The nanobody covers a largely helical surface of GTP cyclohydrolase from Streptococcaceae, made from a stretch near the target's N-terminus and another near its C-terminus. All structures here are computed, and every statement about binding rests on a prediction for the interface rather than a measurement.

Target sequence: MAFEQTNGRYASFGVVTSLPGEVIDSFWYVIDHYLKGVIPLKSVIRFSIKNRRGKITLVFSQEGYKNVLAVDLSSRFDPFYPSTILVMDKQGKETITLPDEVTLL

Starting nanobody: EVQLVESGGGLVQPGGSLRLSCAASGYTFSINVMGWYRQAPGKGREFVAAINRGGGTLYADSVKGRFTISRDNSKNTVYLQMNSLRAEDTAVYYCAAQTEDDPYKAYWGQGTQVTVSS

Computed backbone of the complex, before any changes:
């Protein structure tokens, strides 16, 4: 299972230039407190950033898992935020990235 | 502290070309990715292009085939060659960079104006 042993946490260029640090930290909070140890996580997991009454809702999904998990944040939604975020674990190197940033990683 | 200085903006006719430059200084760690955003009046900031140290590139769909990003690692300078310019390319163009030492910080330039007008 992925995300079991964290050796470092990183954000891609597109993530650091498009999301504030508190929103980036919220992804790690959701992984650590809602997902890790509860759901058998794969090495690539997906979040959608949704608007719910002006605040962010993070919607988790991954391949082969039919249920979704939604977590409401206190952070304000911004329509210029990316709509889709990937989080990848490569042997403990955990990276938040945009779907089309593979060529930059 | 990392500083980014853009240059090369100006007024150009539709179909024309401009080359933007962005020079980085004050870094104590390697600069991983450099790139360009643009912002037109009354609009949000829009991604344009980025390049990593190894030469991997990413472009916004709206500029593919017209814009080329390149990088001189010995000078830590990124370039944006803009060809076949259109009125909708009019914006302030901002350079941005990510260093290896801080995974949550981006550095930004002050911007350079590009105006495409007949």
């Amino acid at each position: 299972m992925a995300f079991e042993q964290t050796n470092g946490r990183y954000a891609s260029f597109g993530v650091v230039t498009s999301l504030p640090g508190e929103v980036i930290d919220s992804f790690w909070y959701v992984i650590d407190h809602y997902l890790k140890g509860v759901i058998p996580l794969k090495s690539v997991i997906r979040f959608s950033i949704k608007n719910r009454r002006g605040k962010i809702t993070l919607v988790f999904s991954q391949e082969g898992y039919k249920n979704v998990l939604a977590v409401d944040l206190s952070s304000r939604f911004d329509p210029f935020y990316p709509s889709t975020i990937l989080v990848m674990d490569k042997q403990g190197k955990e990276t938040i990235t945009l779907p089309d940033e593979v060529t930059l990683l | 502290e990392v500083q980014l200085v853009e240059s090369g903006g100006g007024l150009v006719q539709p179909g024309g070309s401009l080359r933007l430059s962005c020079a980085a200084s004050g870094y104590t760690f390697s600069i991983n990715v450099m790139g360009w955003y643009r912002q037109a009046p009354g609009k949000g900031r829009e991604f344009v292009a980025a390049i990593n140290r190894g030469g991997g590139t990413l472009y916004a769909d709206s500029v593919k085939g017209r814009f080329t990003i390149s990088r001189d690692n010995s000078k830590n300078t990124v370039y944006l060659q803009m060809n076949s310019l259109r009125a909708e390319d009019t914006a302030v163009y901002y350079c941005a960079a990510q260093t290896e030492d801080d995974p949550y910080k981006a550095y930004w330039g002050q911007g350079t104006q590009v105006t495409v007008s007949s």

Numbering is sequential along each chain, not by an antibody scheme. The target's Phe13 lies among the nanobody's Val33, Tyr37, Ala50, Ala96 and Gln98. CDR3 extends toward the target's Tyr10, Ala11 and Trp28, while CDR2 meets its C-terminal stretch. Each round applies one or more swaps to the baseline, the best design so far.

## Round 1: L58I + A97L

With L58I + A97L, the modelled interaction gets much weaker. Leu58 in CDR2 rests against the target's Asp100, Glu101 and Leu104, and Ala97 in CDR3 only grazes Phe13. The variant has no reliable placement, so neither the shifted branch nor the added bulk can be singled out.

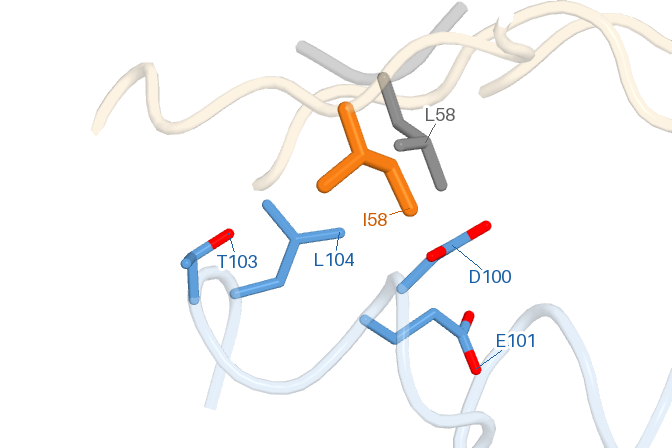
L58I beside the target's Asp100, Glu101 and Leu104, with the old side chain gray, the new one orange and target residues blue. The close-ups each come from a single predicted structure, whose polar contacts are dashed; the description keeps to bonds found in a majority of the models.

## Round 2: G35Y

G35Y greatly weakens the modelled interaction. Gly35 in CDR1 just brushes the target's Phe13, and with tyrosine the complex becomes uncertain. Glycine's lack of a side chain probably leaves room that the target's ring needs.

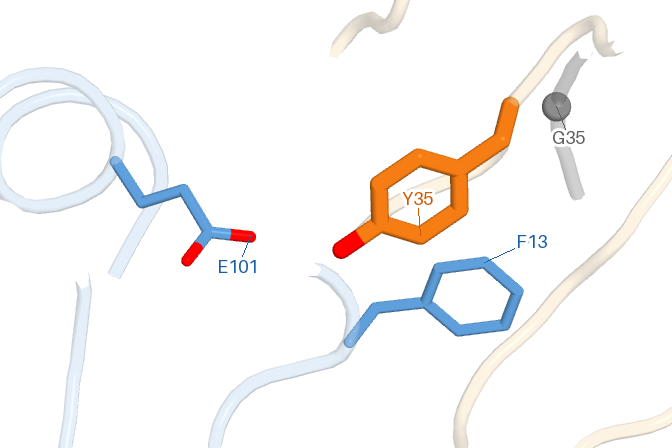
G35Y near the target's Phe13 and Glu101.

## Round 3: N52P + Y104W

N52P + Y104W gives a weaker modelled interaction, with no dependable pose. Asn52 in CDR2 hydrogen-bonds to the backbone of the target's Thr103, and Tyr104 in CDR3 to its Trp28. Proline has no polar side chain and tryptophan lacks the hydroxyl, so either could be responsible.

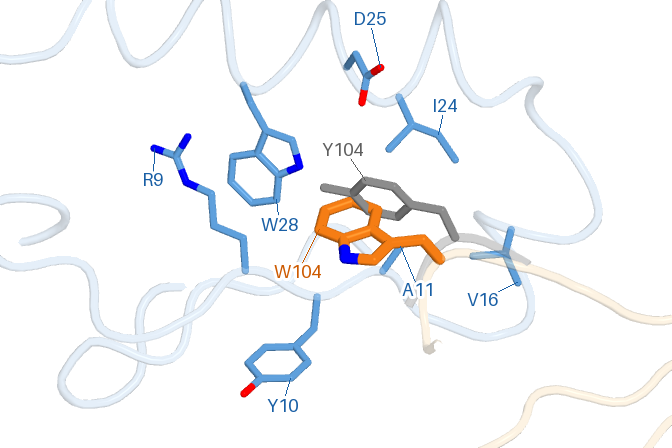
Y104W among the target's Ala11, Ile24 and Trp28.

## Round 4: N52H

The modelled interaction gets weaker with N52H. Besides bonding to the target's Thr103, the nanobody's Asn52 leans on the target's Leu104. Histidine is polar too, but its ring may fit less well than a small amide, though the pose is too uncertain to tell.

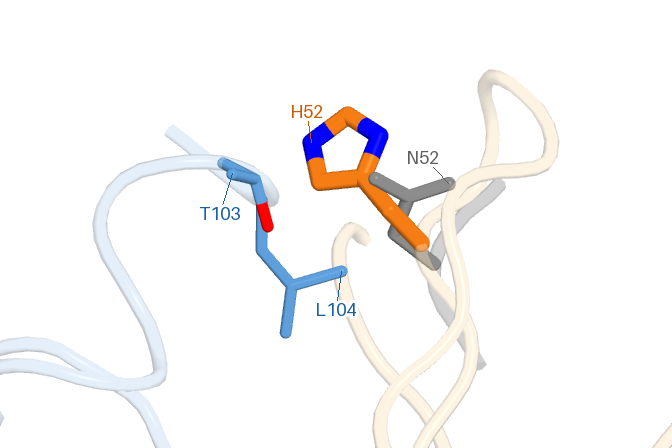
N52H beside the target's Thr103 and Leu104.

## Round 5: V33L + A96N

After V33L + A96N, the modelled interaction is far weaker and the binding mode unresolved. Val33 in CDR1 and Ala96 in CDR3 both line the space around the target's Phe13. Each replacement is larger, and asparagine is also polar, so crowding or a buried amide could be the cost.

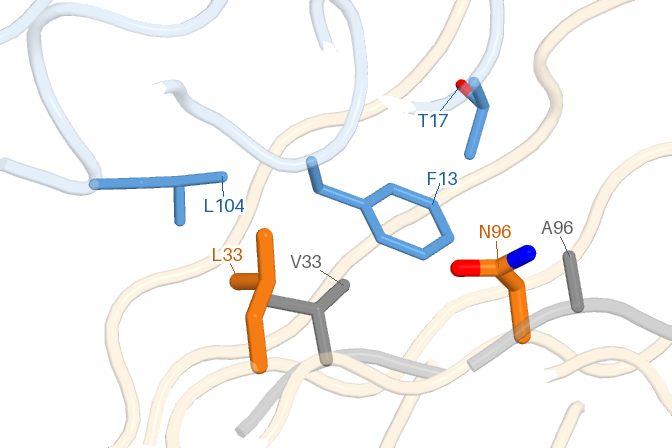
V33L + A96N around the target's Phe13 and Thr17.

## Round 6: G35M + Y104F

G35M + Y104F leaves the modelled interaction much weaker, without a trustworthy pose. The nanobody loses the hydroxyl that bonds to the target's Trp28 and again gains bulk beside Phe13. Round 2 casts suspicion on position 35, but this pair cannot separate the effects.

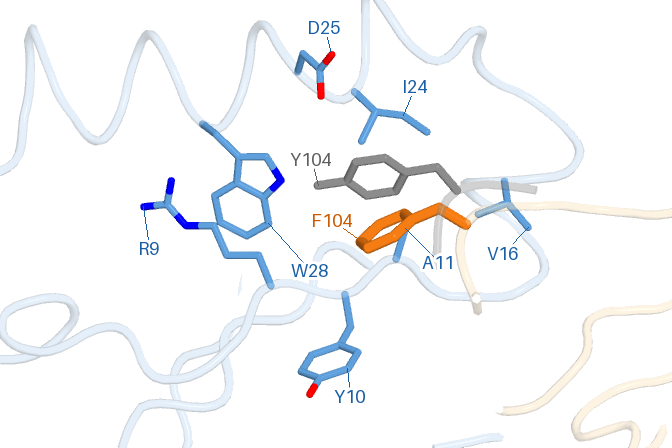
Y104F near the target's Ile24 and Trp28, with the variant laid onto the earlier design's pose.

## Round 7: Q98L

Q98L makes the modelled interaction far weaker. Gln98 in CDR3 lies against the target's Phe13 and Val16 and hydrogen-bonds to the backbone of Ala11 and Phe13. Leucine cannot make such bonds, which may be why no convincing complex forms.

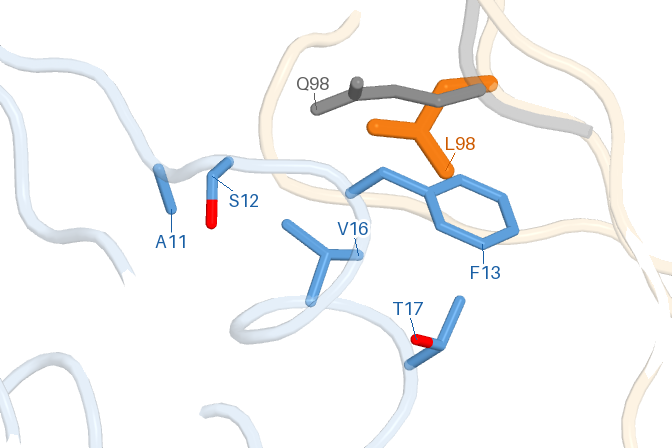
Q98L beside the target's Ala11, Phe13 and Val16.

## Round 8: G56D

With G56D, the modelled interaction is about unchanged, and the baseline stays. Like glycine, aspartate at this CDR2 position only skims the target's Thr103 and Leu104. The hydrogen bonds from the nanobody's Asn52 and Thr57 to Thr103 disappear, suggesting that they are dispensable.

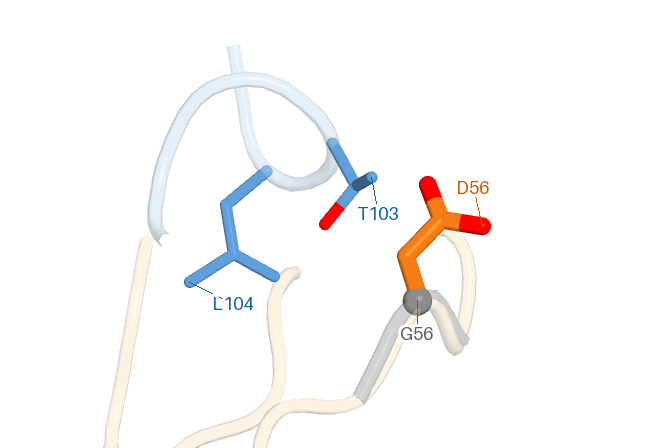
G56D near the target's Thr103 and Leu104.

## Round 9: G56W

The modelled interaction weakens with G56W. Tryptophan settles against the target's Thr103, where glycine hardly reaches, and the same hydrogen bonds vanish as in round 8. Since that loss is tolerated there, the contacts alone do not explain the decline.

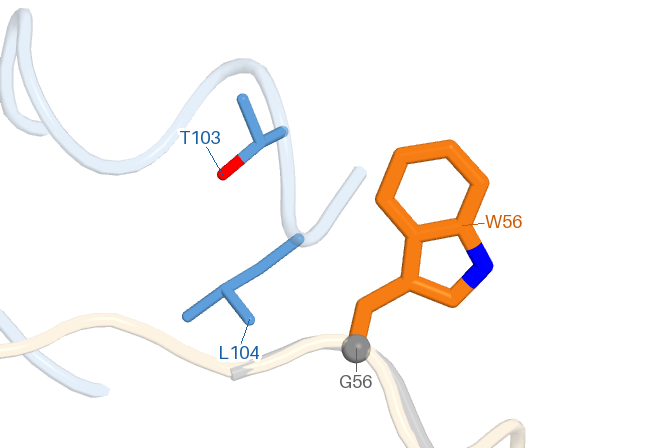
G56W near the target's Thr103 and Leu104.

## Round 10: V33I + L58N

V33I + L58N sharply weakens the modelled interaction and leaves the pose in doubt. Isoleucine enlarges the nanobody's Val33 beside the target's Phe13, while asparagine replaces Leu58's nonpolar contact with the C-terminal stretch. Either change could be to blame.

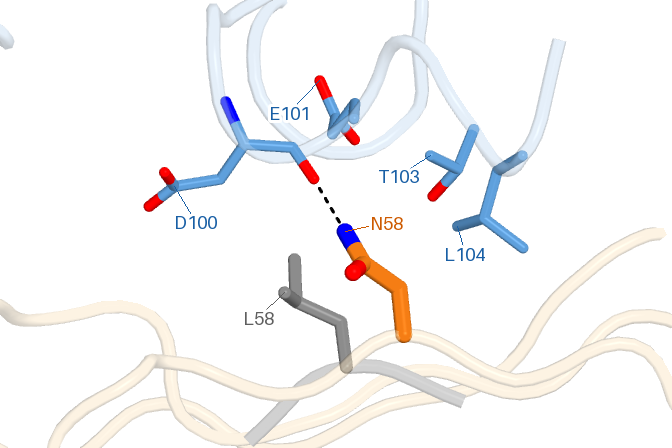
L58N beside the target's Asp100, Glu101 and Leu104.

## Round 11: Y104F

With Y104F alone, the modelled interaction gets stronger, and this becomes the baseline. The nanobody's Tyr104 touches the target's Ala11 and Ile24 and hydrogen-bonds to Trp28. Phenylalanine gives up that bond but nestles against all of these, plus Arg9 and Tyr10. A nonpolar ring seems to sit better in this largely hydrophobic patch, which points to G35M as the problem in round 6.

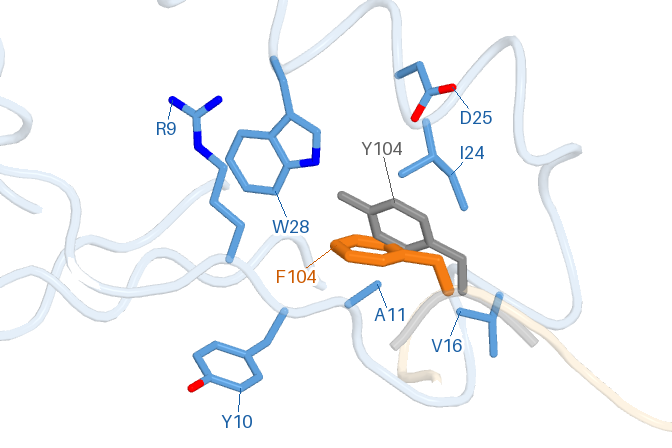
Y104F among the target's Arg9, Tyr10, Ala11, Ile24 and Trp28.

## Round 12: Q98I

Q98I produces a much weaker modelled interaction. Isoleucine keeps glutamine's contact with the target's Phe13 and Val16 but loses the baseline's hydrogen bond to the Ala11 backbone. Together with round 7, this suggests the position needs a polar tip to pair with the backbone.

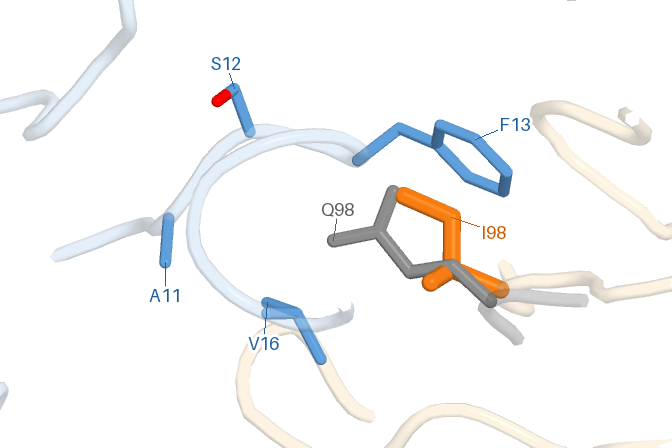
Q98I beside the target's Ala11, Phe13 and Val16.

## Round 13: L58A + K105P

The modelled interaction becomes far weaker under L58A + K105P, and no pose is credible. Alanine shortens the nanobody's Leu58, which now meets the target's Glu101 and Leu104. Lys105 makes only glancing contact with the target's Val16, but proline could distort CDR3, so the cause remains open.

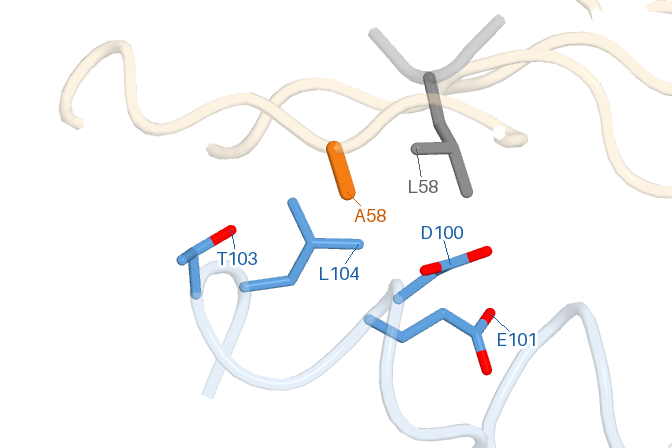
L58A near the target's Glu101 and Leu104.

## Round 14: A50V + F104W

A50V + F104W weakens the modelled interaction by a wide margin. Ala50 in CDR2 sits against the target's Phe13 and Leu104, and the nanobody's Phe104 occupies the patch by Trp28. Valine's branching or tryptophan's larger ring may fit poorly, but the uncertain pose cannot show which.

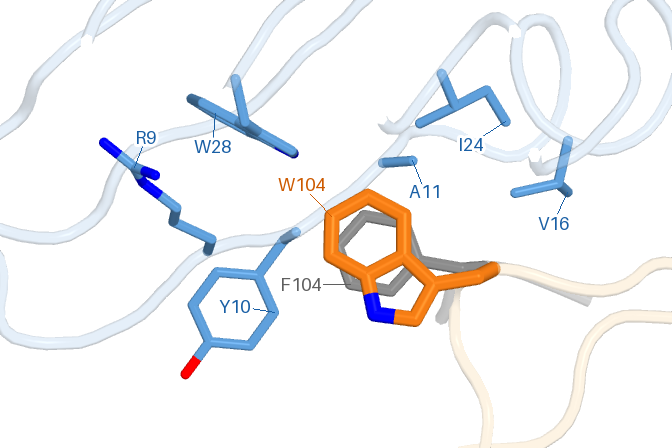
F104W among the target's Tyr10, Ile24 and Trp28.

## Round 15: T57V + A106T

For T57V + A106T, the modelled interaction is much weaker and the placement unreliable. The nanobody's Thr57 bonds to the target's Thr103 through its own backbone, which valine could in principle still do. Ala106 in CDR3 lies against the target's Val16 and Thr17, where threonine may be too bulky, though neither swap is isolated.

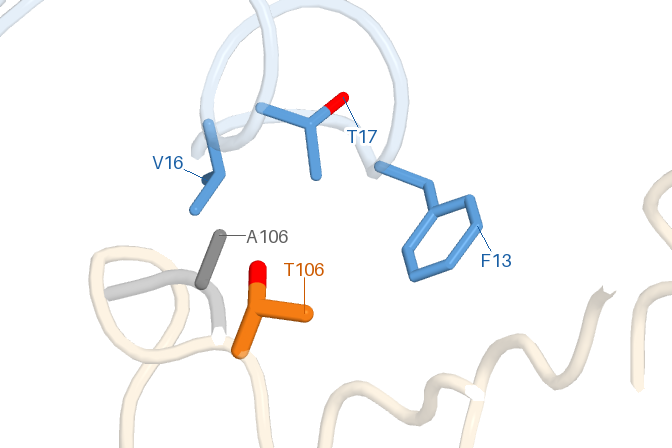
A106T beside the target's Val16 and Thr17.

## Round 16: A106N

A106N greatly weakens the modelled interaction, again with no settled pose. Alanine's methyl group fits against the target helix at Val16 and Thr17. Like round 15, this is consistent with a spot that resists larger, more polar side chains.

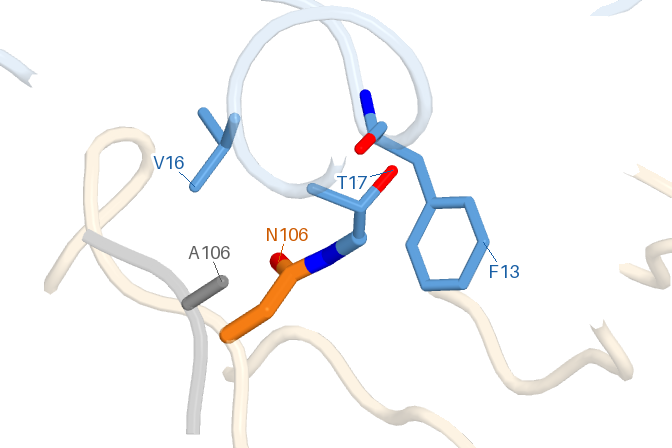
A106N beside the target's Val16 and Thr17.

## Round 17: M34Y + A50E

M34Y + A50E strengthens the modelled interaction, and both swaps join Y104F in the baseline. Tyr34 in CDR1, like methionine, scarcely meets the target's Phe13. Glu50 keeps alanine's contacts with the target's Phe13 and Leu104 and also reaches Glu101, although that brings like charges together.

Elsewhere, the nanobody's Gln98 regains its bond to the Phe13 backbone, and Leu58 loses touch with the target's Leu104. Better seating around Phe13 may outweigh the repulsion, but neither swap can take the credit alone.

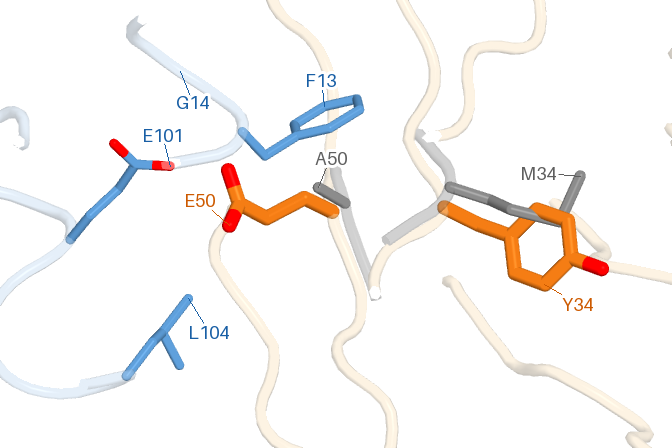
M34Y + A50E near the target's Phe13, Glu101 and Leu104.

## Round 18: F29S + P103S

The modelled interaction gets stronger with F29S + P103S, and both are carried forward. Position 29 in CDR1 has no lasting target contact before or after. In CDR3, Ser103 keeps proline's contact with the target's Tyr10 and adds a hydrogen bond to the Ala11 backbone. That bond is a plausible source of the gain, though an indirect effect of F29S cannot be excluded.

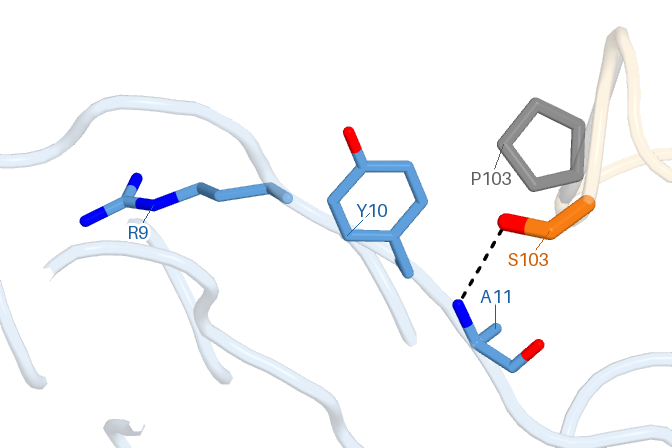
P103S beside the target's Tyr10 and Ala11.

## The resulting design

The best design overall carries F29S + M34Y + A50E + P103S + Y104F. Its modelled interaction is far stronger than that of the start, and its interface is predicted with confidence.

Final nanobody: EVQLVESGGGLVQPGGSLRLSCAASGYTSSINVYGWYRQAPGKGREFVAEINRGGGTLYADSVKGRFTISRDNSKNTVYLQMNSLRAEDTAVYYCAAQTEDDSFKAYWGQGTQVTVSS

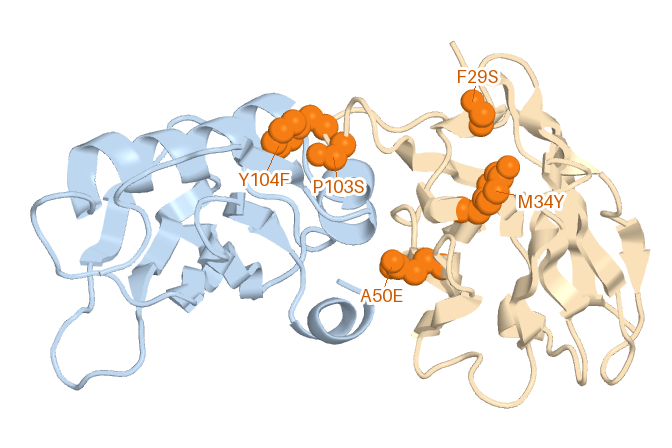
The whole final complex, with the target pale blue, the nanobody pale orange and side chains that differ from the start as orange spheres.

## What this target wants

The predictions favor leaving room for the target's Phe13, with the nanobody's Gly35 nearby and compact Val33 and Ala96 against the ring. The framework's Tyr37 and Trp108, never varied, cover the target's Thr17.

In CDR3, they favor Gln98 and Ser103 as polar partners for the target backbone around Ala11, phenylalanine at 104 for the patch by Ile24 and Trp28, and a small alanine at 106 against Val16. In CDR2, they favor keeping Asn52 and Leu58 along the target's C-terminal stretch, and they accept Glu50 in the company of Tyr34.

The clearest things to avoid in the nanobody are bulk at 35, aliphatic replacements for Gln98, asparagine at 106, histidine at 52 and tryptophan at 56. Changes at 33, 58 and 96, and tryptophan at 104, lower predicted binding only as parts of pairs, so the case against each is less certain.